Biochemist: An aspartate sits among uncharged side chains on the helical face of our target, a DUF1657 domain-containing protein from Bacillales.

The target sequence is MTVANQVKEALGTLISAQASLEQFTQKAQNEKTKQIYSNAAAEIKDIIVHLDNRLTTIEQEEPQYRNLEH

The starting nanobody is QVQLVESGGGLVQAGGSLRLSCTASGYTSDIATMAWYRQAPGKERELVAAIDLYGTANYADSVKGRFTISRDNTKNTVSLQMDSLKPEDTAVYYCNAKVISLELRERLDFWGQGTQVTVSS

Co-folded model of the target and the binder:
Amino acid sequence: MTVANQVKEALGTLISAQASLEQFTQKAQNEKTKQIYSNAAAEIKDIIVHLDNRLTTIEQEEPQYRNLEH
Amino acid sequence: QVQLVESGGGLVQAGGSLRLSCTASGYTSDIATMAWYRQAPGKERELVAAIDLYGTANYADSVKGRFTISRDNTKNTVSLQMDSLKPEDTAVYYCNAKVISLELRERLDFWGQGTQVTVSS
Repeated sequence: MTVANQVKEALGTLISAQASLEQFTQKAQNEKTKQIYSNAAAEIKDIIVHLDNRLTTIEQEEPQYRNLEH
Repeated sequence: QVQLVESGGGLVQAGGSLRLSCTASGYTSDIATMAWYRQAPGKERELVAAIDLYGTANYADSVKGRFTISRDNTKNTVSLQMDSLKPEDTAVYYCNAKVISLELRERLDFWGQGTQVTVSS
């Protein structure tokens, strides 16, 4: 498995987790519980943005990955 | 669904400047990264510059110090200021947006149609 594919797989997992936490935030009745889910979702969003930026760089630095984007 | 519309391309003499602009419309709240790529005839598409949601920018070595990418999240616009242009900068420039879709639980790529930049000597 290539590094780019490993990062893509990790991103998919993190995106799914953020989506679940955002849904749990909407459904939660307790304000502390809402805040816990909301904070966790925001932290995962930050990680996703950083990994997406890194993946863009990896794809440019490795010519074989540039061909996969065509 | 995101649509990207580029503008600002054209013909310029070496040493000149151009400013490319790209506006995203549609589902724009989840755009993690906006970028400019370029492709010259007979060459592979290459990253020119990318800027993330928080303003962190990355550049290809060939354009560092000459090009500046910027992003306006209120207008969903990415711009590329290109200074000190050289004939080797001649290419079709493509706008790109990386969208994190929570609904689909996946990362999506959207591309503009491209705008020609021609630098004459």

How do they meet?

Structural biologist: Every structure and binding effect here is a prediction, not an experimental result. Numbering runs sequentially along each chain, without an antibody scheme. That aspartate, target D52, meets binder A32, T33, K98 and R107. CDR2, which has its own D52, covers target D46, V49 and N53, while CDR3 reaches the stretch from target I15 to Q23.

Biochemist: With that design as the reference, what do binder mutations A32Y and R105F do?

Structural biologist: Predicted binding is reduced. In CDR1, Y32 leaves target D52 to lie against K45, I48 and V49. In CDR3, F105 touches target I15, S16 and A19 but cannot make arginine's hydrogen bonds to S16, S20 and Q23. That loss may outweigh the added packing.

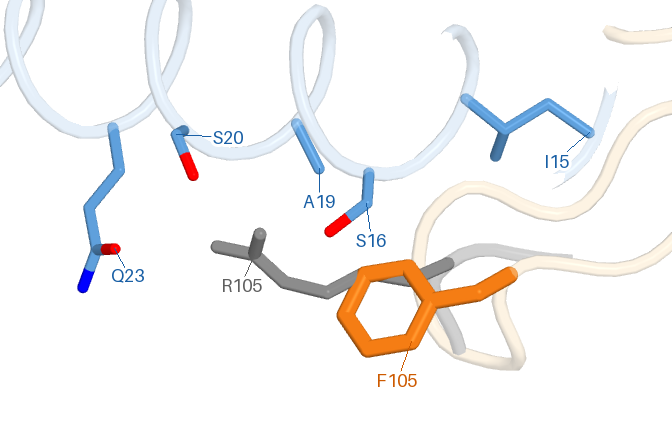
R105F near target S16, S20 and Q23, with the old side chain gray, the new one orange and target residues blue. In every panel, a dashed line is a polar contact in that particular model; the text goes by what most predictions agree on, which may be fewer bonds.

Biochemist: What about Y54H with L102F?

Structural biologist: That mutant is far less likely to bind, by the model. Y54 in CDR2 normally hydrogen-bonds to target D46 and rests on V49, while L102 in CDR3 fits against target Q18 and A19. Histidine might fall short, or phenylalanine crowd the helix, but no reliable structure emerges to tell us.

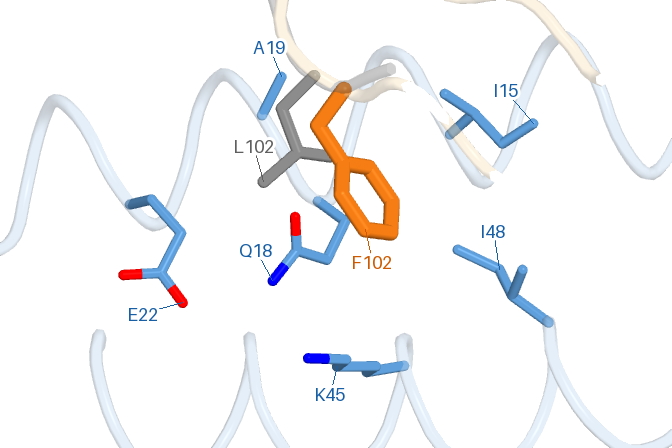
L102F beside target Q18 and A19.

Biochemist: And T33I with N58Q?

Structural biologist: Predicted binding is improved, making this the reference. In CDR1, I33 trades a hydrogen bond to target D52 for packing against D52 and N53. In CDR2, N58 bonds to target N53, whereas the longer glutamine reaches T57 and the N53 backbone. Either the nonpolar surface or the reach could help.

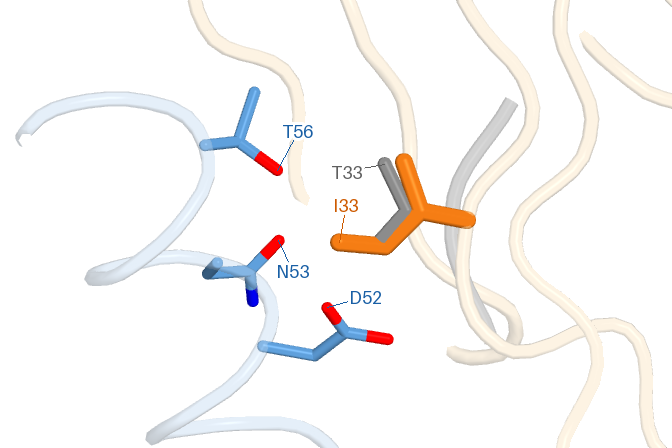
T33I with target D52, N53 and T56.

Biochemist: How do D30Y and A32T fare in CDR1?

Structural biologist: The mutant is more likely to bind, by the model, and becomes the reference. Y30 replaces a salt bridge to target K45 with packing along K45 and Q18, plus a hydrogen bond to Q18. Where alanine only grazes target V49 and D52, T32 sits against both and hydrogen-bonds to D52. Each combines packing with polar bonding, so neither earns sole credit.

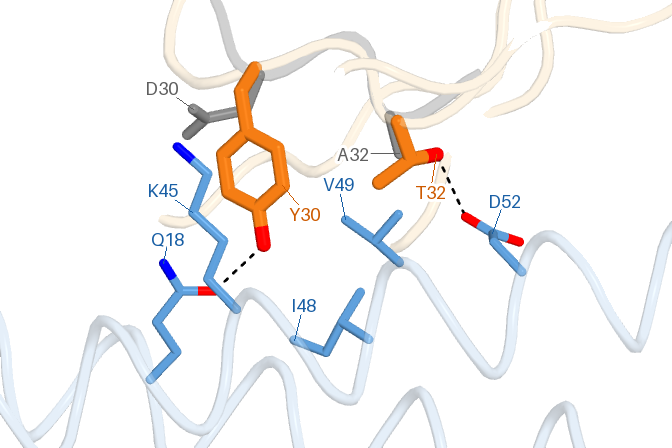
D30Y and A32T among target Q18, K45, V49 and D52.

Biochemist: What happens with Y30F and R105E?

Structural biologist: Predicted binding is sharply reduced, and the model cannot settle on a placement. F30 lacks the hydroxyl for bonding to target Q18. E105 reverses the charge and cannot donate hydrogen bonds as arginine can around target S16, S20 and Q23. Both losses plausibly matter.

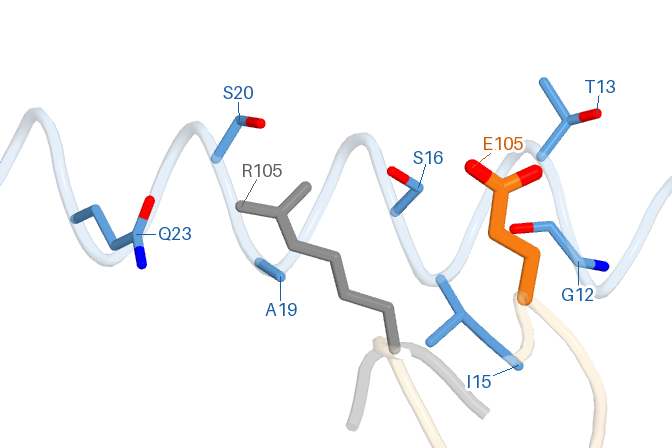
R105E laid onto the reference pose, near target S16, S20 and Q23.

Biochemist: And binder D52E with R105K, preserving both charges?

Structural biologist: The model makes binding much less likely. E52 still touches target V49 but loses its hydrogen bond to N53. K105 retains only packing against target A19, and framework L47 loses a backbone hydrogen bond with target Q60. Charge alone seems insufficient without suitable length and shape.

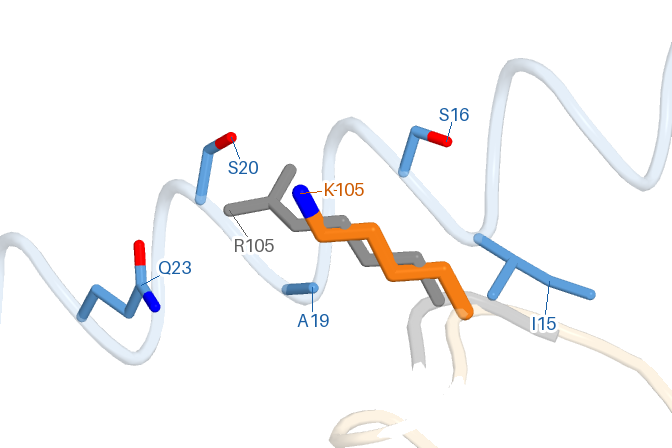
R105K facing target S16, A19, S20 and Q23.

Biochemist: What of Y30D with R107H?

Structural biologist: Here predicted binding is reduced. D30 recovers the salt bridge to target K45 but gives up Q18. In CDR3, H107 exchanges the salt bridge to target D52 for a hydrogen bond and adds contact with L11 and I15. Those gains apparently fail to compensate, even with binder K98 now pairing with target E59.

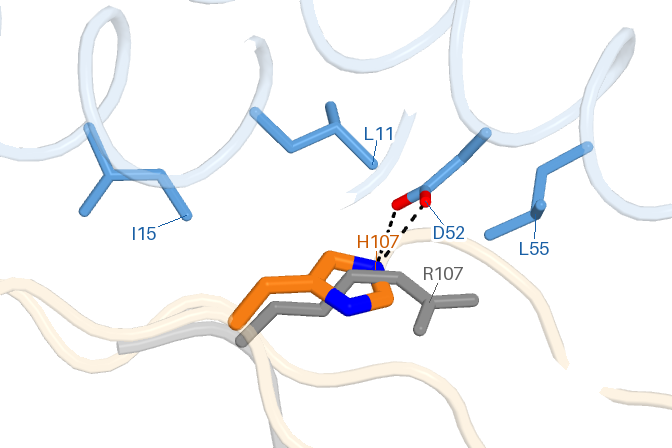
R107H with target L11, I15 and D52.

Biochemist: Suppose Y30D comes with binder D52N instead?

Structural biologist: Predicted binding is greatly reduced. The tyrosine's contacts vanish, and this time D30 finds no lasting partner. N52 keeps the hydrogen bond to target N53 but leaves V49, while binder R107 gains a salt bridge to target E59. These contacts don't fully explain so large a drop.

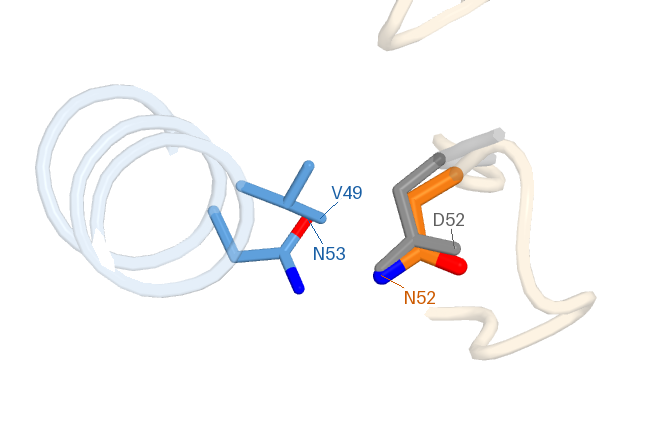
Binder D52N beside target V49 and N53.

Biochemist: How about Y54F and L102F?

Structural biologist: This pair is far less likely to bind, by the model, and its geometry is uncertain. F54 lacks the hydroxyl that bonds to target D46, and F102 again enlarges the side chain facing target Q18 and A19. Both L102F mutants also alter Y54, so the causes stay entangled.

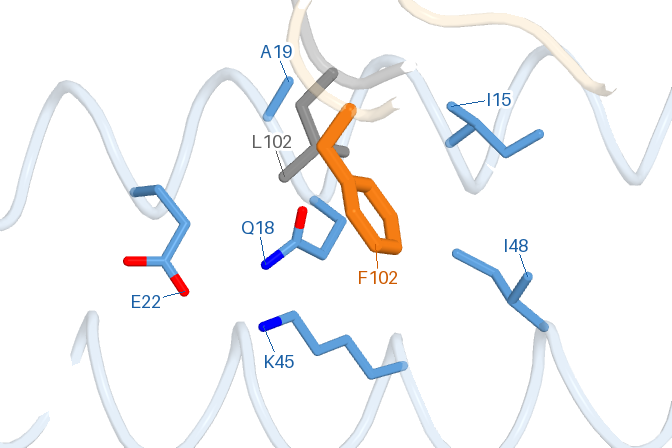
L102F near target Q18, A19 and E22.

Biochemist: What do T32L, Y54H and R107L do together?

Structural biologist: They reduce predicted binding severely, leaving no trustworthy arrangement. The leucines can supply neither T32's hydrogen bond nor R107's salt bridge to target D52, possibly leaving its charge poorly satisfied. Histidine also replaces the tyrosine that partners target D46.

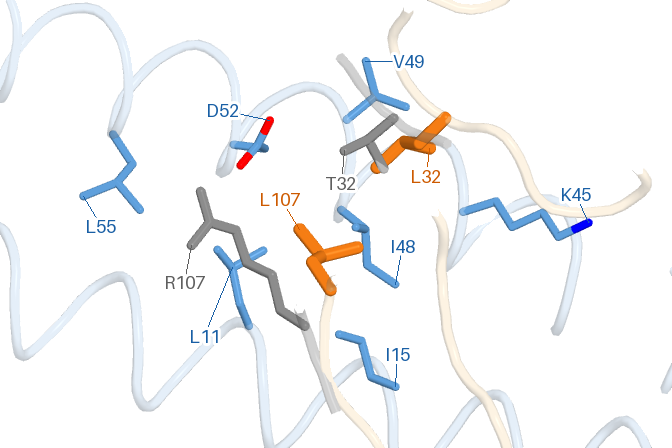
T32L and R107L around target V49, D52 and L55.

Biochemist: And restoring starting residues through Y30D, I33T and Q58N?

Structural biologist: Binding becomes much less likely, by the model. T33 and N58 regain hydrogen bonds to target D52 and N53 respectively, but the packing from Y30 and I33 disappears. Binder D52 also loses its bond to target N53, and T32 its packing against target D52, suggesting that these neighbors help seat one another.

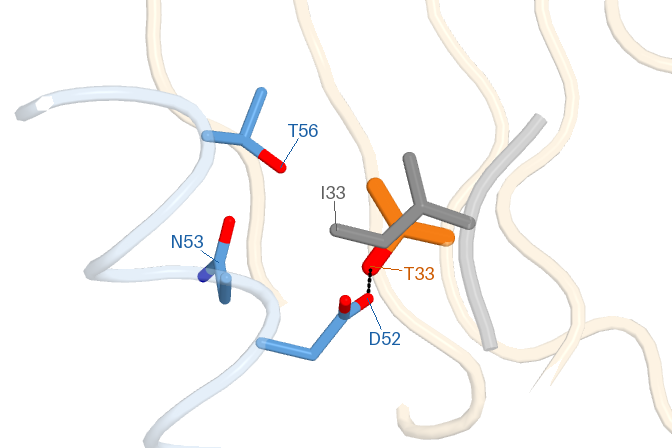
I33T next to target D52, N53 and T56.

Biochemist: What about L102W with R107F?

Structural biologist: Predicted binding is strongly reduced. Tryptophan may be too bulky for leucine's place against target Q18 and A19, and phenylalanine cannot keep the salt bridge to target D52. Without a dependable model of the complex, the cause remains an inference.

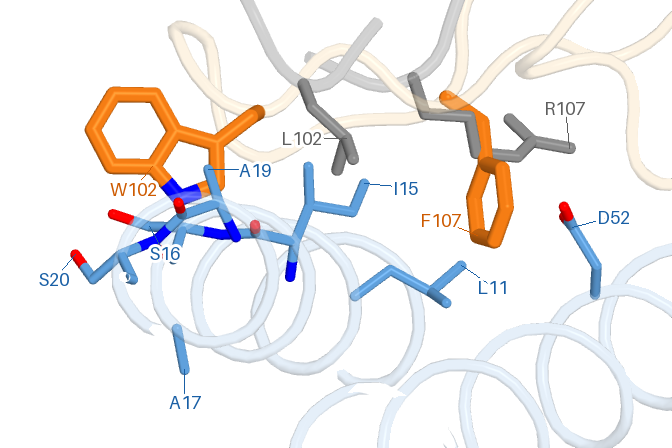
L102W and R107F laid onto the reference pose, near target I15, A19 and D52.

Biochemist: And T28I, K98N and E103L?

Structural biologist: Predicted binding is improved, and all three mutations enter the reference. In CDR3, K98 only brushes target D52 and T56, whereas the shorter N98 nestles against D52 and hydrogen-bonds to it. Binder positions 28 and 103 have no persistent target contact before or after. N98 offers the visible explanation, though the others could act indirectly.

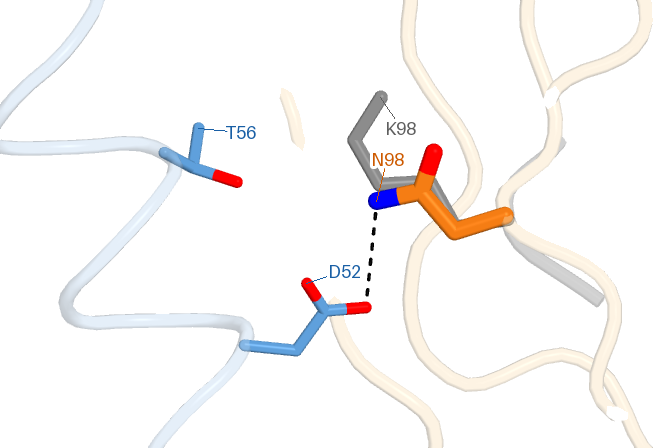
K98N with target D52 and T56.

Biochemist: How does a mutant with Y54R, I100L and R105G fare?

Structural biologist: It is far less likely to bind, by the model, which cannot position it with confidence. Glycine removes the side chain that bonds to target S16, S20 and Q23, and may loosen CDR3. Changing Y54 at target D46 and reshaping I100 at target I15 could add to the cost.

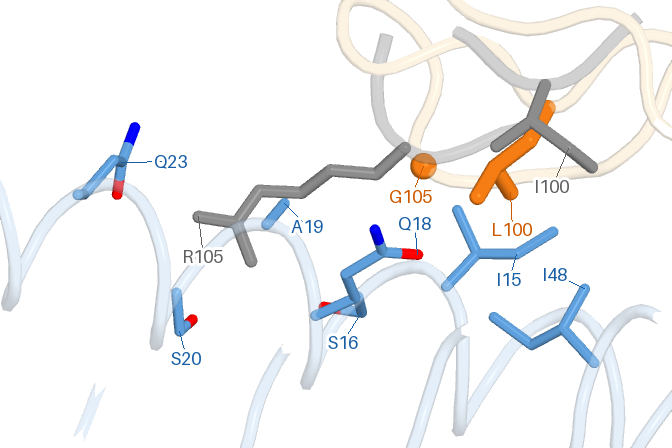
R105G and I100L laid onto the reference pose, near target I15, S16, S20 and Q23.

Biochemist: What if Y54R is paired with L102S?

Structural biologist: Predicted binding is again greatly reduced, with no clear docking arrangement. Arginine could in principle pair with target D46, but may not reproduce the ring's fit on V49. Small, polar serine probably sacrifices leucine's packing against target Q18 and A19.

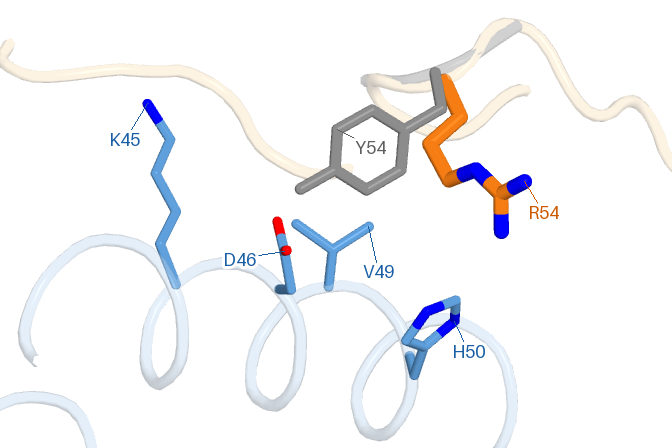
Y54R laid onto the reference pose, beside target D46 and V49.

Biochemist: And Y30R, L53D and R105W?

Structural biologist: By the model, that mutant is much less likely to bind, and its contacts cannot be assigned reliably. R30 could repel target K45, which tyrosine lies against. D53 puts a charge where leucine covers target V49, and tryptophan is unlikely to reproduce arginine's bonds to target S16, S20 and Q23.

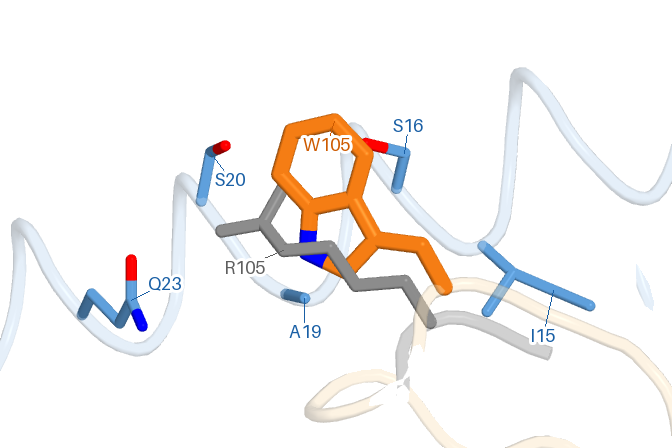
R105W laid onto the reference pose, facing target S16, S20 and Q23.

Biochemist: Which design comes out best overall?

Structural biologist: The reference carrying T28I, D30Y, A32T, T33I, N58Q, K98N and E103L. Its predicted binding is greatly improved over the start, and its interface is modelled with confidence.

Its sequence is QVQLVESGGGLVQAGGSLRLSCTASGYISYITIMAWYRQAPGKERELVAAIDLYGTAQYADSVKGRFTISRDNTKNTVSLQMDSLKPEDTAVYYCNANVISLLLRERLDFWGQGTQVTVSS

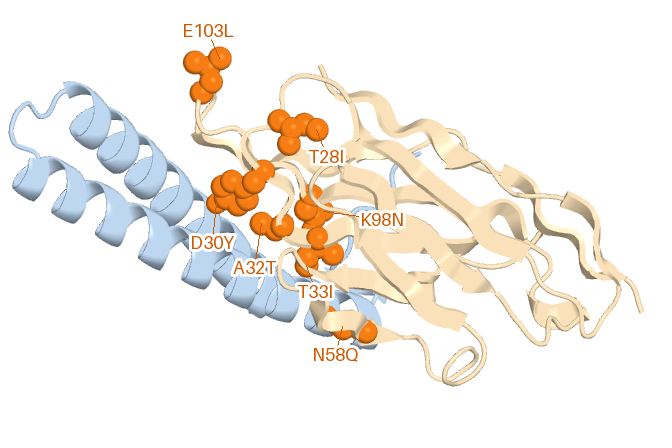
The final complex, with the target pale blue, the binder pale orange and side chains that differ from the start as orange spheres.

Biochemist: So what does this target want from a binder?

Structural biologist: The predictions favor hydrogen bonds supported by close packing. Around target D52, that means compact donors at binder T32 and N98, nonpolar I33 and positively charged R107. Binder Y30 and Y54 supply rings against target K45 and V49, and hydroxyls for Q18 and D46. Binder R105 spans target S16, S20 and Q23, while binder D52 and Q58 bond to target N53 and T57. Aliphatic binder L53, I100 and L102 cover target V49, I15 and A19.

The predictions disfavor mutants that replace binder D52, Y54, R105 or R107, even conservatively, remove Y30, or resize L102. Because the mutations always come in groups, these preferences are firmer for the combinations than for any single position.